How does a small helical protein grip a surface where charged groups, exposed backbone and greasy side chains lie side by side? Covering any polar group costs it its water, so shape and chemistry must be matched together. The target here is a CXXC-rich protein from Entamoeba, possibly a single domain of it, and the binder is a 91-residue minibinder.

Target sequence: MVLVLFFIVTCFGIECPNNTFFDNGNCVVCSPYCVEGKCDIEKGCVECINHFQESNKLCESSCEENKYYDGDNCVDCSQHCINGYCDKLDGCTLCQRGYLAFNKVVVI

Starting binder: SKELEKLIEEVLKEAEKYIPPEKLEEIRELFKTDKEKASNKVLWGLGQALIEGDEKPDIEEIKKIAEKTRKIHNSYRVRQNFNKLFKLLNQ

Modelled complex:
Amino acid sequence: MVLVLFFIVTCFGIECPNNTFFDNGNCVVCSPYCVEGKCDIEKGCVECINHFQESNKLCESSCEENKYYDGDNCVDCSQHCINGYCDKLDGCTLCQRGYLAFNKVVVI
Amino acid sequence: SKELEKLIEEVLKEAEKYIPPEKLEEIRELFKTDKEKASNKVLWGLGQALIEGDEKPDIEEIKKIAEKTRKIHNSYRVRQNFNKLFKLLNQ
């Protein structure tokens, strides 16, 4: 009977609001691109939308390095963008050498 | 807080070697209104300096600046850009 009571005590200590999970002593908002209802209080996001993968409790893009997620599909980055350094929000965030000096930032 | 403002000033001062002055002034102003975007612009600027440098930059100094920048604002986007920069630094 003591072991049963001990189990009950240890199970009640984790509580976070909806769409948050427990991370290093705090409740943290679940990753963007997590499927609605798939934010686990202990594991974080357990199912990401298409084109994203669970990594370190977050959803990270699974598009090819020369592509970014546009809201529907993986689409090509701007020409002369360093692979892995473009996204919908900020466009190209790292340019090949020589292009930064002669090219205004292309908004994607 | 005063501790956060001090950290921001440290990052901006140390980044002077790598980020052009006009960009740094833009980033300084942005820290007043959008710490996440300002932090990302620091990390992107450090990455661009690595791409454009003719000689090897001080890798350990850049790592320290990036670590301070992540402490200013440790959001999902800042962590992503921090990890990308470190991947580039460790090639």

All structures and binding outcomes here are computed predictions, with nothing measured. Each trial makes substitutions in the reference, the best design so far, which is initially the starting binder.

## Trial 1: Along helix 5

Does Y76F+R77Q+R79S+L85Y compromise binding? Binder Y76 touches target P32 and L58 and hydrogen-bonds to the C59 backbone. Binder R77 forms salt bridges with target D87 and D90, while R79 rests on target L58 and L85 grazes target Y85.

Yes, predicted binding is badly compromised, and the reference stays. No reliable bound arrangement emerges. Removing a hydroxyl and the charge facing two aspartates may be costly, but no substitution is isolated.

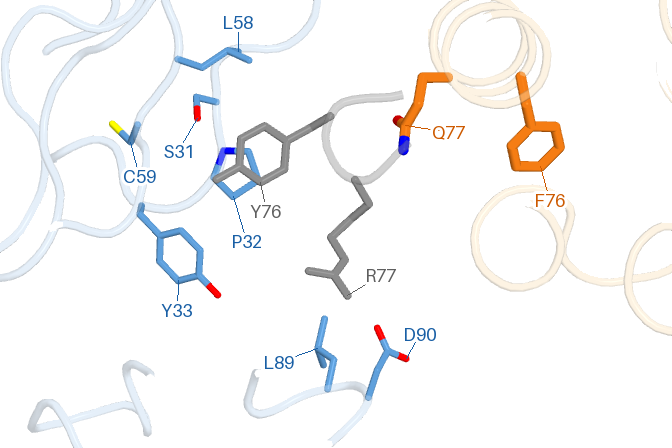
Y76F and R77Q overlaid on the earlier pose near target P32, C59 and D90, with old side chains gray, new ones orange and target residues blue. The close-ups each come from a single predicted structure, whose polar contacts are dashed; the text goes by what most predictions agree on, which may be fewer bonds.

## Trial 2: Positions 54 and 83

Is D54H+N83Y predicted to bind more strongly? Binder D54, in a loop, forms a salt bridge with target R97; N83, on helix 5, has no lasting contact.

Yes, it appears stronger and becomes the reference. H54 gives up the bridge, but Y83 lies against target N56, and binder Q80 gains a hydrogen bond to target E60. The larger ring plausibly reaches surface that asparagine cannot.

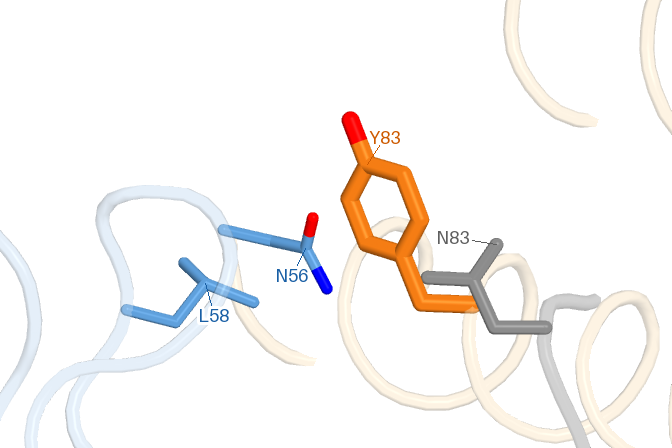
N83Y beside target N56 and L58.

## Trial 3: Positions 53 and 80

Would G53A+Q80L be a stronger or weaker candidate? Binder G53 brushes target R97, while Q80 touches target L58 and hydrogen-bonds to E60.

Stronger, the prediction suggests, so both substitutions carry forward. A53 makes a backbone hydrogen bond to target R97, and L80 leans on target E60 without bonding. Alanine may steady the loop, since it allows fewer conformations than glycine.

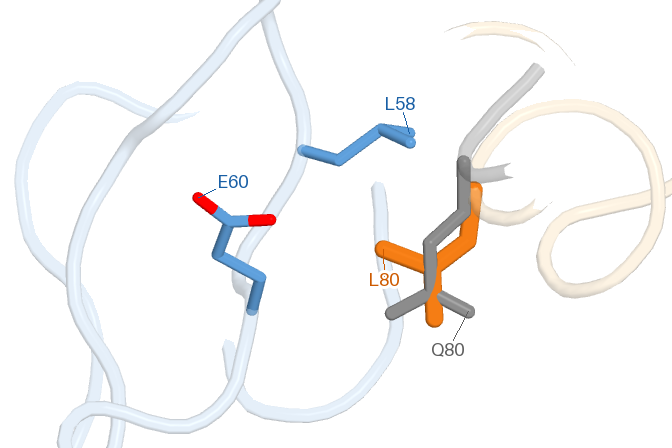
Q80L beside target L58 and E60.

## Trial 4: Helices 3 and 5

How does W44Y+L50V+R79L+L88Y affect binding strength? Binder W44 covers target D90 and T93, and L50 has no regular partner. Binder R79 now pairs with target D23 and touches L58, while L88 skims target Y85 and L94.

Predicted strength rises greatly, making this the reference. Y44 adds a hydrogen bond to target D90, and L79 settles against target F21, D23 and V28. Y88 rests on target Y85 and L94, with a backbone hydrogen bond to the former; V50 stays uninvolved. Fuller coverage of nonpolar surface probably helps, though the credit cannot be divided.

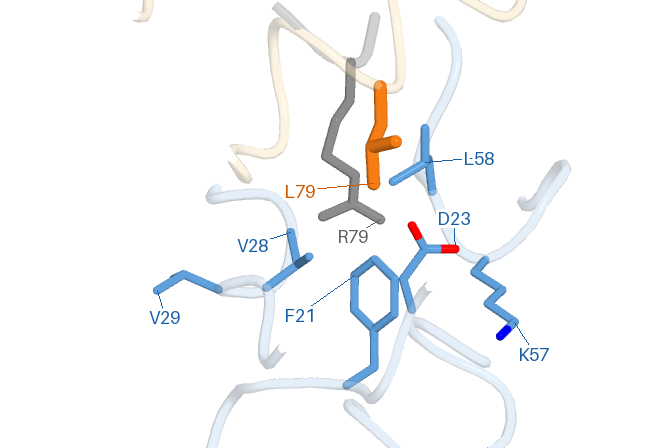
R79L among target F21, D23 and V28.

## Trial 5: Positions 52, 79, 80 and 83

Does E52Q+L79R+L80K+Y83D compromise binding? Binder E52 lies against target R97 with a backbone hydrogen bond. Binder L79 meets target F21, D23 and V28; L80 meets target L58 and E60; Y83 meets target N56 and L58.

Yes, severely in the model, and none is kept. The binder shifts, Q52 only grazes target R97 and G98, and the other new residues find no stable partners. Charged groups likely suit this partly greasy stretch poorly.

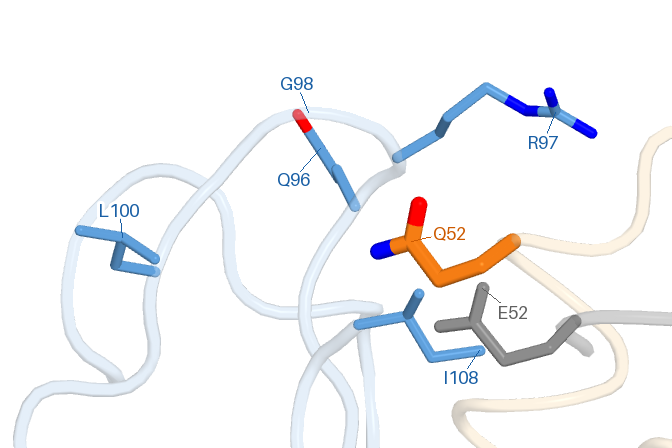
E52Q near target R97 and G98.

## Trial 6: Positions 44, 47, 76 and 88

Is Y44R+G47A+Y76P+Y88L predicted to bind more strongly? Binder Y44 hydrogen-bonds to target D90, G47 brushes target L94, Y76 now covers target S31 and P32, and Y88 covers target Y85 and L94.

No, it appears far weaker and is dropped. R44 forms a salt bridge with target D90, A47 meets target L94, and P76 touches target V29, S31 and P32, but L88 hardly reaches target Y85. Lost aromatic surface, or proline disturbing the helix, may outweigh the gains.

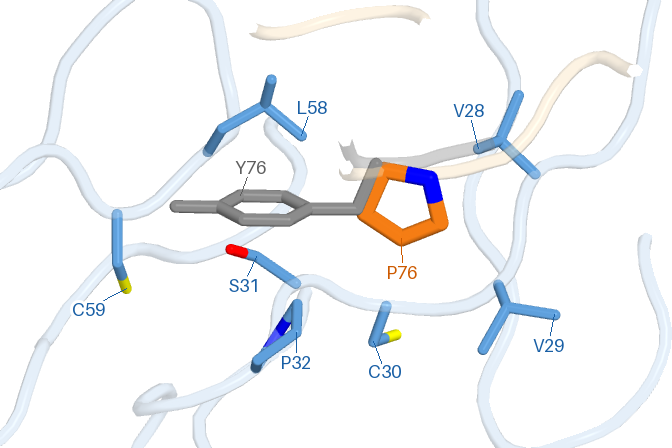
Y76P beside target V29, S31 and P32.

## Trial 7: Positions 76 and 88

Would Y76S+Y88M be a stronger or weaker candidate? These binder tyrosines cover target S31 and P32, and target Y85 and L94, respectively.

Much weaker by prediction, so the reference stands. S76 loses contact, M88 just skims target L94, and the binder shifts, breaking its R70 salt bridge to target D23. The rings may brace helix 5 at separate points.

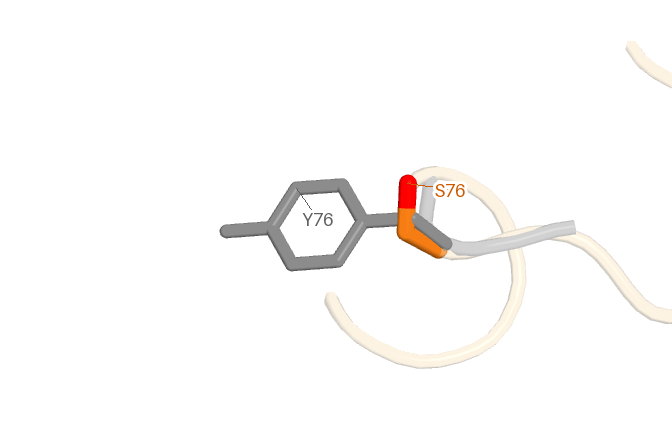
Y76S with the old binder overlaid on the new pose and no target residue close enough to draw.

## Trial 8: Positions 52 and 83

What does E52Q+Y83D do to binding strength? Binder E52 adjoins target R97, and Y83 covers target N56 and L58.

Computed strength falls sharply, and the pair is discarded. Q52 keeps the backbone bond to target R97; D83 hydrogen-bonds to target N56 but leaves L58. This half of trial 5 suffices for a large loss, perhaps by removing both a ring and a negative charge near the arginine.

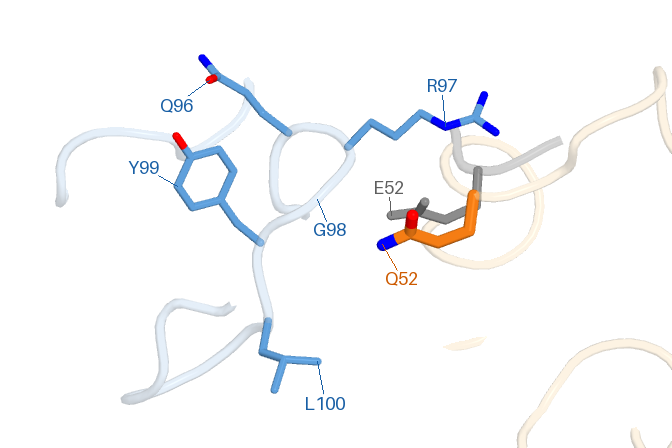
E52Q beside target Q96, R97 and G98.

## Trial 9: Positions 48, 52, 53 and 71

Does Q48K+E52D+A53W+K71Q compromise binding? Binder Q48 hydrogen-bonds to the target C95 backbone and touches L100. E52 and A53 make backbone bonds to target R97, and K71 grazes target N24.

Yes, predicted binding suffers heavily, and the reference holds. The model cannot place the binder with confidence. Lysine may be repelled by target R97, or tryptophan may crowd the loop.

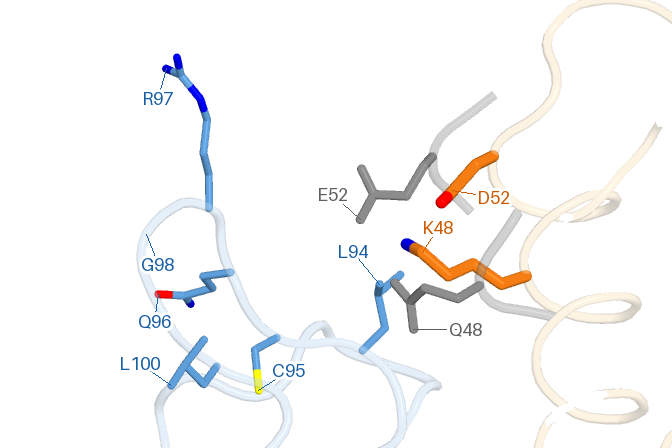
Q48K and E52D near target C95, R97 and L100.

## Trial 10: The loop after helix 3

Is A53I+H54N predicted to bind more strongly? Binder A53 has its backbone bond to target R97, which H54 only brushes.

No, it appears weaker and is not kept. N54 gains a hydrogen bond to target R97, but I53 loses its own, and binder L79 slips off target D23 and V28. Branched isoleucine may distort the loop.

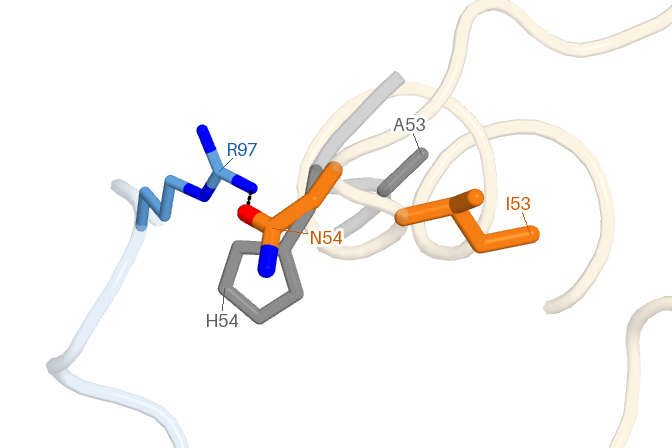
H54N and A53I near target R97, with the old binder overlaid on the new pose.

## Trial 11: Positions 70 and 79

Would R70L+L79R be a stronger or weaker candidate? Binder R70, on helix 4, forms a salt bridge with target D23, beside L79's contacts with target F21 and V28.

Weaker, the model suggests, leaving the reference unchanged. The binder shifts, L70 has no dependable contact, and R79 lies against target L58. This patch seems to prefer the charge at 70 and the hydrocarbon at 79.

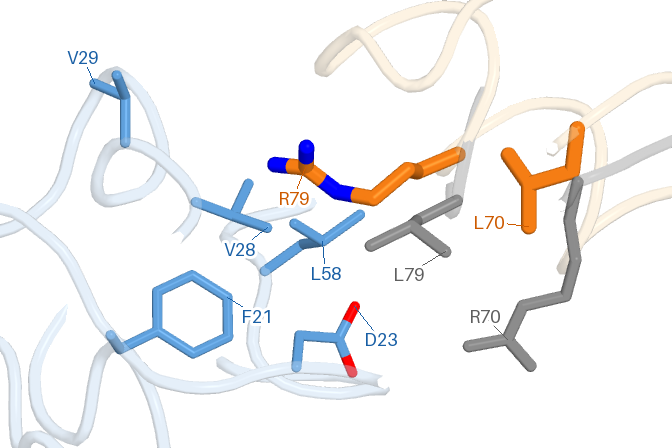
L79R and R70L near target F21, D23, V28 and L58.

## Trial 12: Positions 44 and 88

How does Y44K+Y88R affect binding strength? Binder Y44 sits against target D90 and T93, and Y88 against target Y85 and L94.

Expected strength drops steeply, so both tyrosines stay. No trustworthy complex is predicted. Flexible, charged chains probably substitute poorly for flat rings, even with an aspartate nearby.

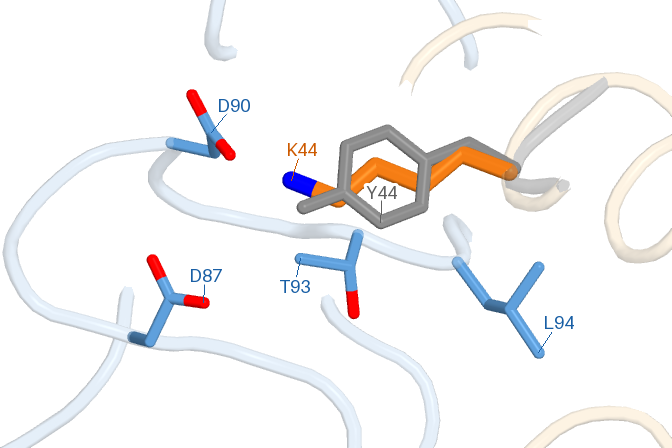
Y44K overlaid on the earlier pose near target D87, D90 and T93.

## Trial 13: Positions 76 and 88 again

Does Y76L+Y88V compromise binding? Binder Y76 rests on target S31 and P32, and Y88 on target Y85 and L94.

Yes, the predicted loss is large, and neither is adopted. The binder's placement becomes uncertain. Together with trial 7, this suggests that at least one position needs tyrosine's size or shape, beyond mere greasiness.

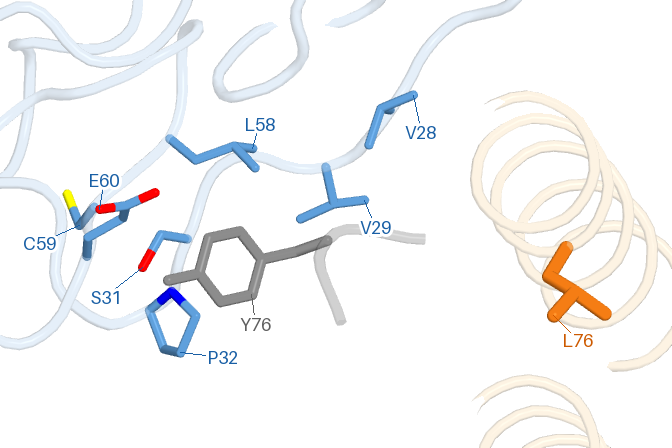
Y76L overlaid on the earlier pose near target S31 and P32.

## Trial 14: Positions 52 and 79

Is E52N+L79F predicted to bind more strongly? Binder E52 bonds through the backbone to target R97, and L79 touches target F21, D23 and V28.

No, it appears much weaker and is set aside. F79 keeps those neighbors and adds target L58, but N52 loses the bond and binder Q48 leaves target L100. Loosening around helix 3 may be responsible, though phenylalanine could also be too bulky.

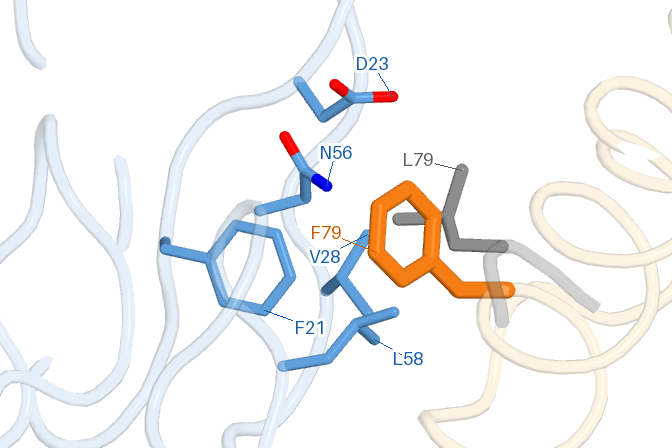
L79F among target F21, D23, V28 and L58.

## Trial 15: Positions 48, 51, 76 and 80

Would Q48Y+I51L+Y76L+L80A be a stronger or weaker candidate? Binder Q48 bonds to the target C95 backbone, and I51 nestles among target I82, L94 and R97. Y76 covers target P32, and L80 meets target L58 and E60.

Far weaker in prediction, so the reference remains. No convincing docking emerges. Reshaping both helices' contact surfaces may spoil the fit, but the culprit is unknown.

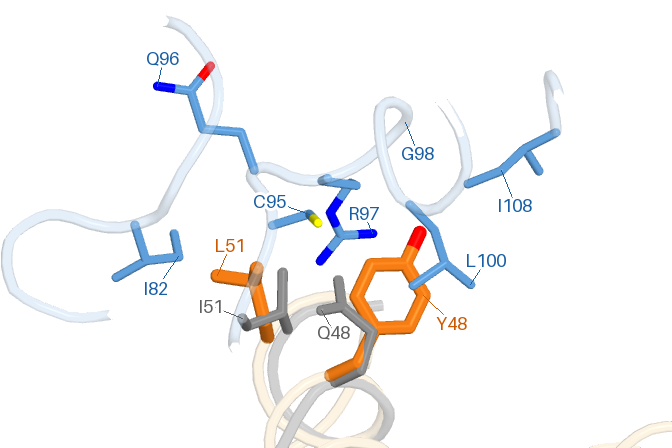
I51L and Q48Y overlaid on the earlier pose near target I82, C95 and R97.

## Trial 16: Positions 44, 48, 51 and 77

What does Y44L+Q48N+I51G+R77P do to binding strength? Binder Y44 and R77 both engage target D90, R77 also pairs with target D87, Q48 bonds to target C95, and I51 touches target I82 and L94.

Modelled strength decreases greatly, and nothing carries forward. The complex is too uncertain to interpret. Both partners of target D90 are gone, and glycine and proline tend to destabilize helices.

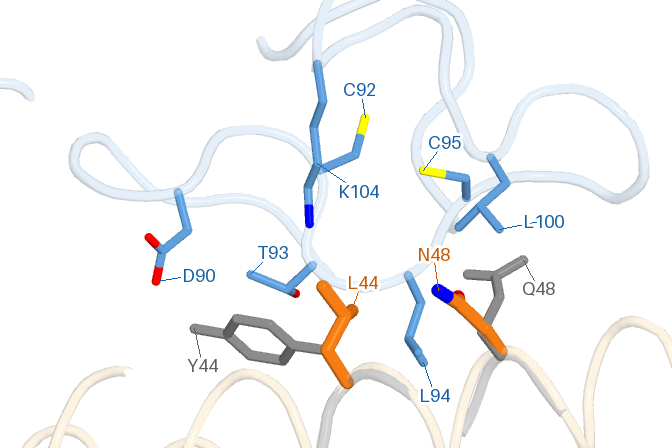
Y44L and Q48N overlaid on the earlier pose near target D90, T93 and C95.

## Trial 17: Positions 44, 52, 76 and 79

Does Y44K+E52Q+Y76K+L79R compromise binding? Binder Y44 meets target D90, E52 meets target R97, Y76 meets target P32, and L79 meets target F21 and V28.

Yes, predicted binding is greatly weakened, and the reference is retained. The binder finds no well-defined position. Replacing rings and leucine with positive charges likely sacrifices close packing.

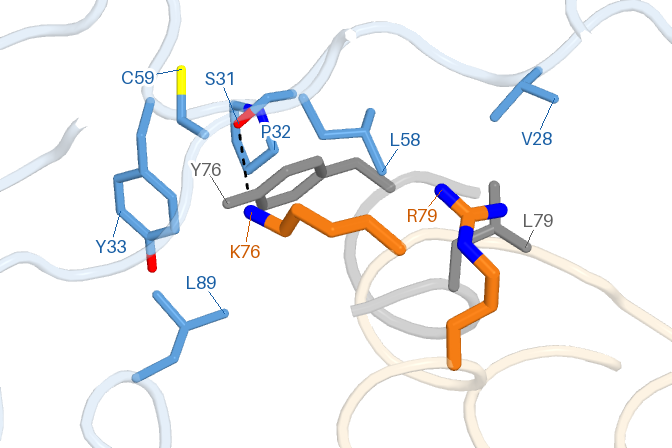
Y76K and L79R overlaid on the earlier pose near target V28, P32 and L58.

## What does this target want?

The best design comes from trial 4 and is predicted to bind far better than the start, with a confidently modelled interface. It carries W44Y+L50V+G53A+D54H+R79L+Q80L+N83Y+L88Y.

Final binder: SKELEKLIEEVLKEAEKYIPPEKLEEIRELFKTDKEKASNKVLYGLGQAVIEAHEKPDIEEIKKIAEKTRKIHNSYRVLLNFYKLFKYLNQ

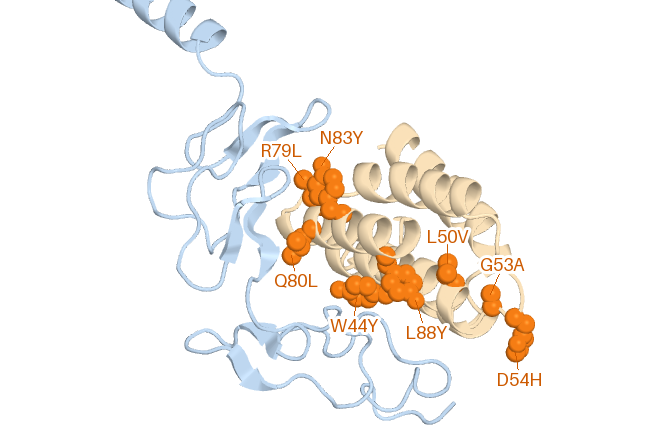
The final complex, with target pale blue, binder pale orange and side chains that differ from the start as orange spheres.

Substitutions always come in groups, so each position's role is inferred. Along binder helix 5, the predictions favor tyrosines at 76, 83 and 88, covering target P32, L58 and Y85 respectively, and leucines at 79 and 80, against target F21 and V28, and L58 and E60. Binder K84 adds hydrogen bonds to target G84 and Y85, and arginines at 70 and 77 answer target D23 and the D87 and D90 pair.

On binder helix 3 and its loop, they favor tyrosine at 44 for target D90, glutamine at 48 for the target C95 backbone, and isoleucine at 51 for target I82 and L94. Glutamate at 52 and a small alanine at 53 accompany backbone bonds to target R97.

The predictions disfavor trading the rings or leucines for charged or small residues, enlarging position 53, and putting proline into helix 5. A new salt bridge or hydrogen bond is no assurance of better predicted binding when packing is lost along the way.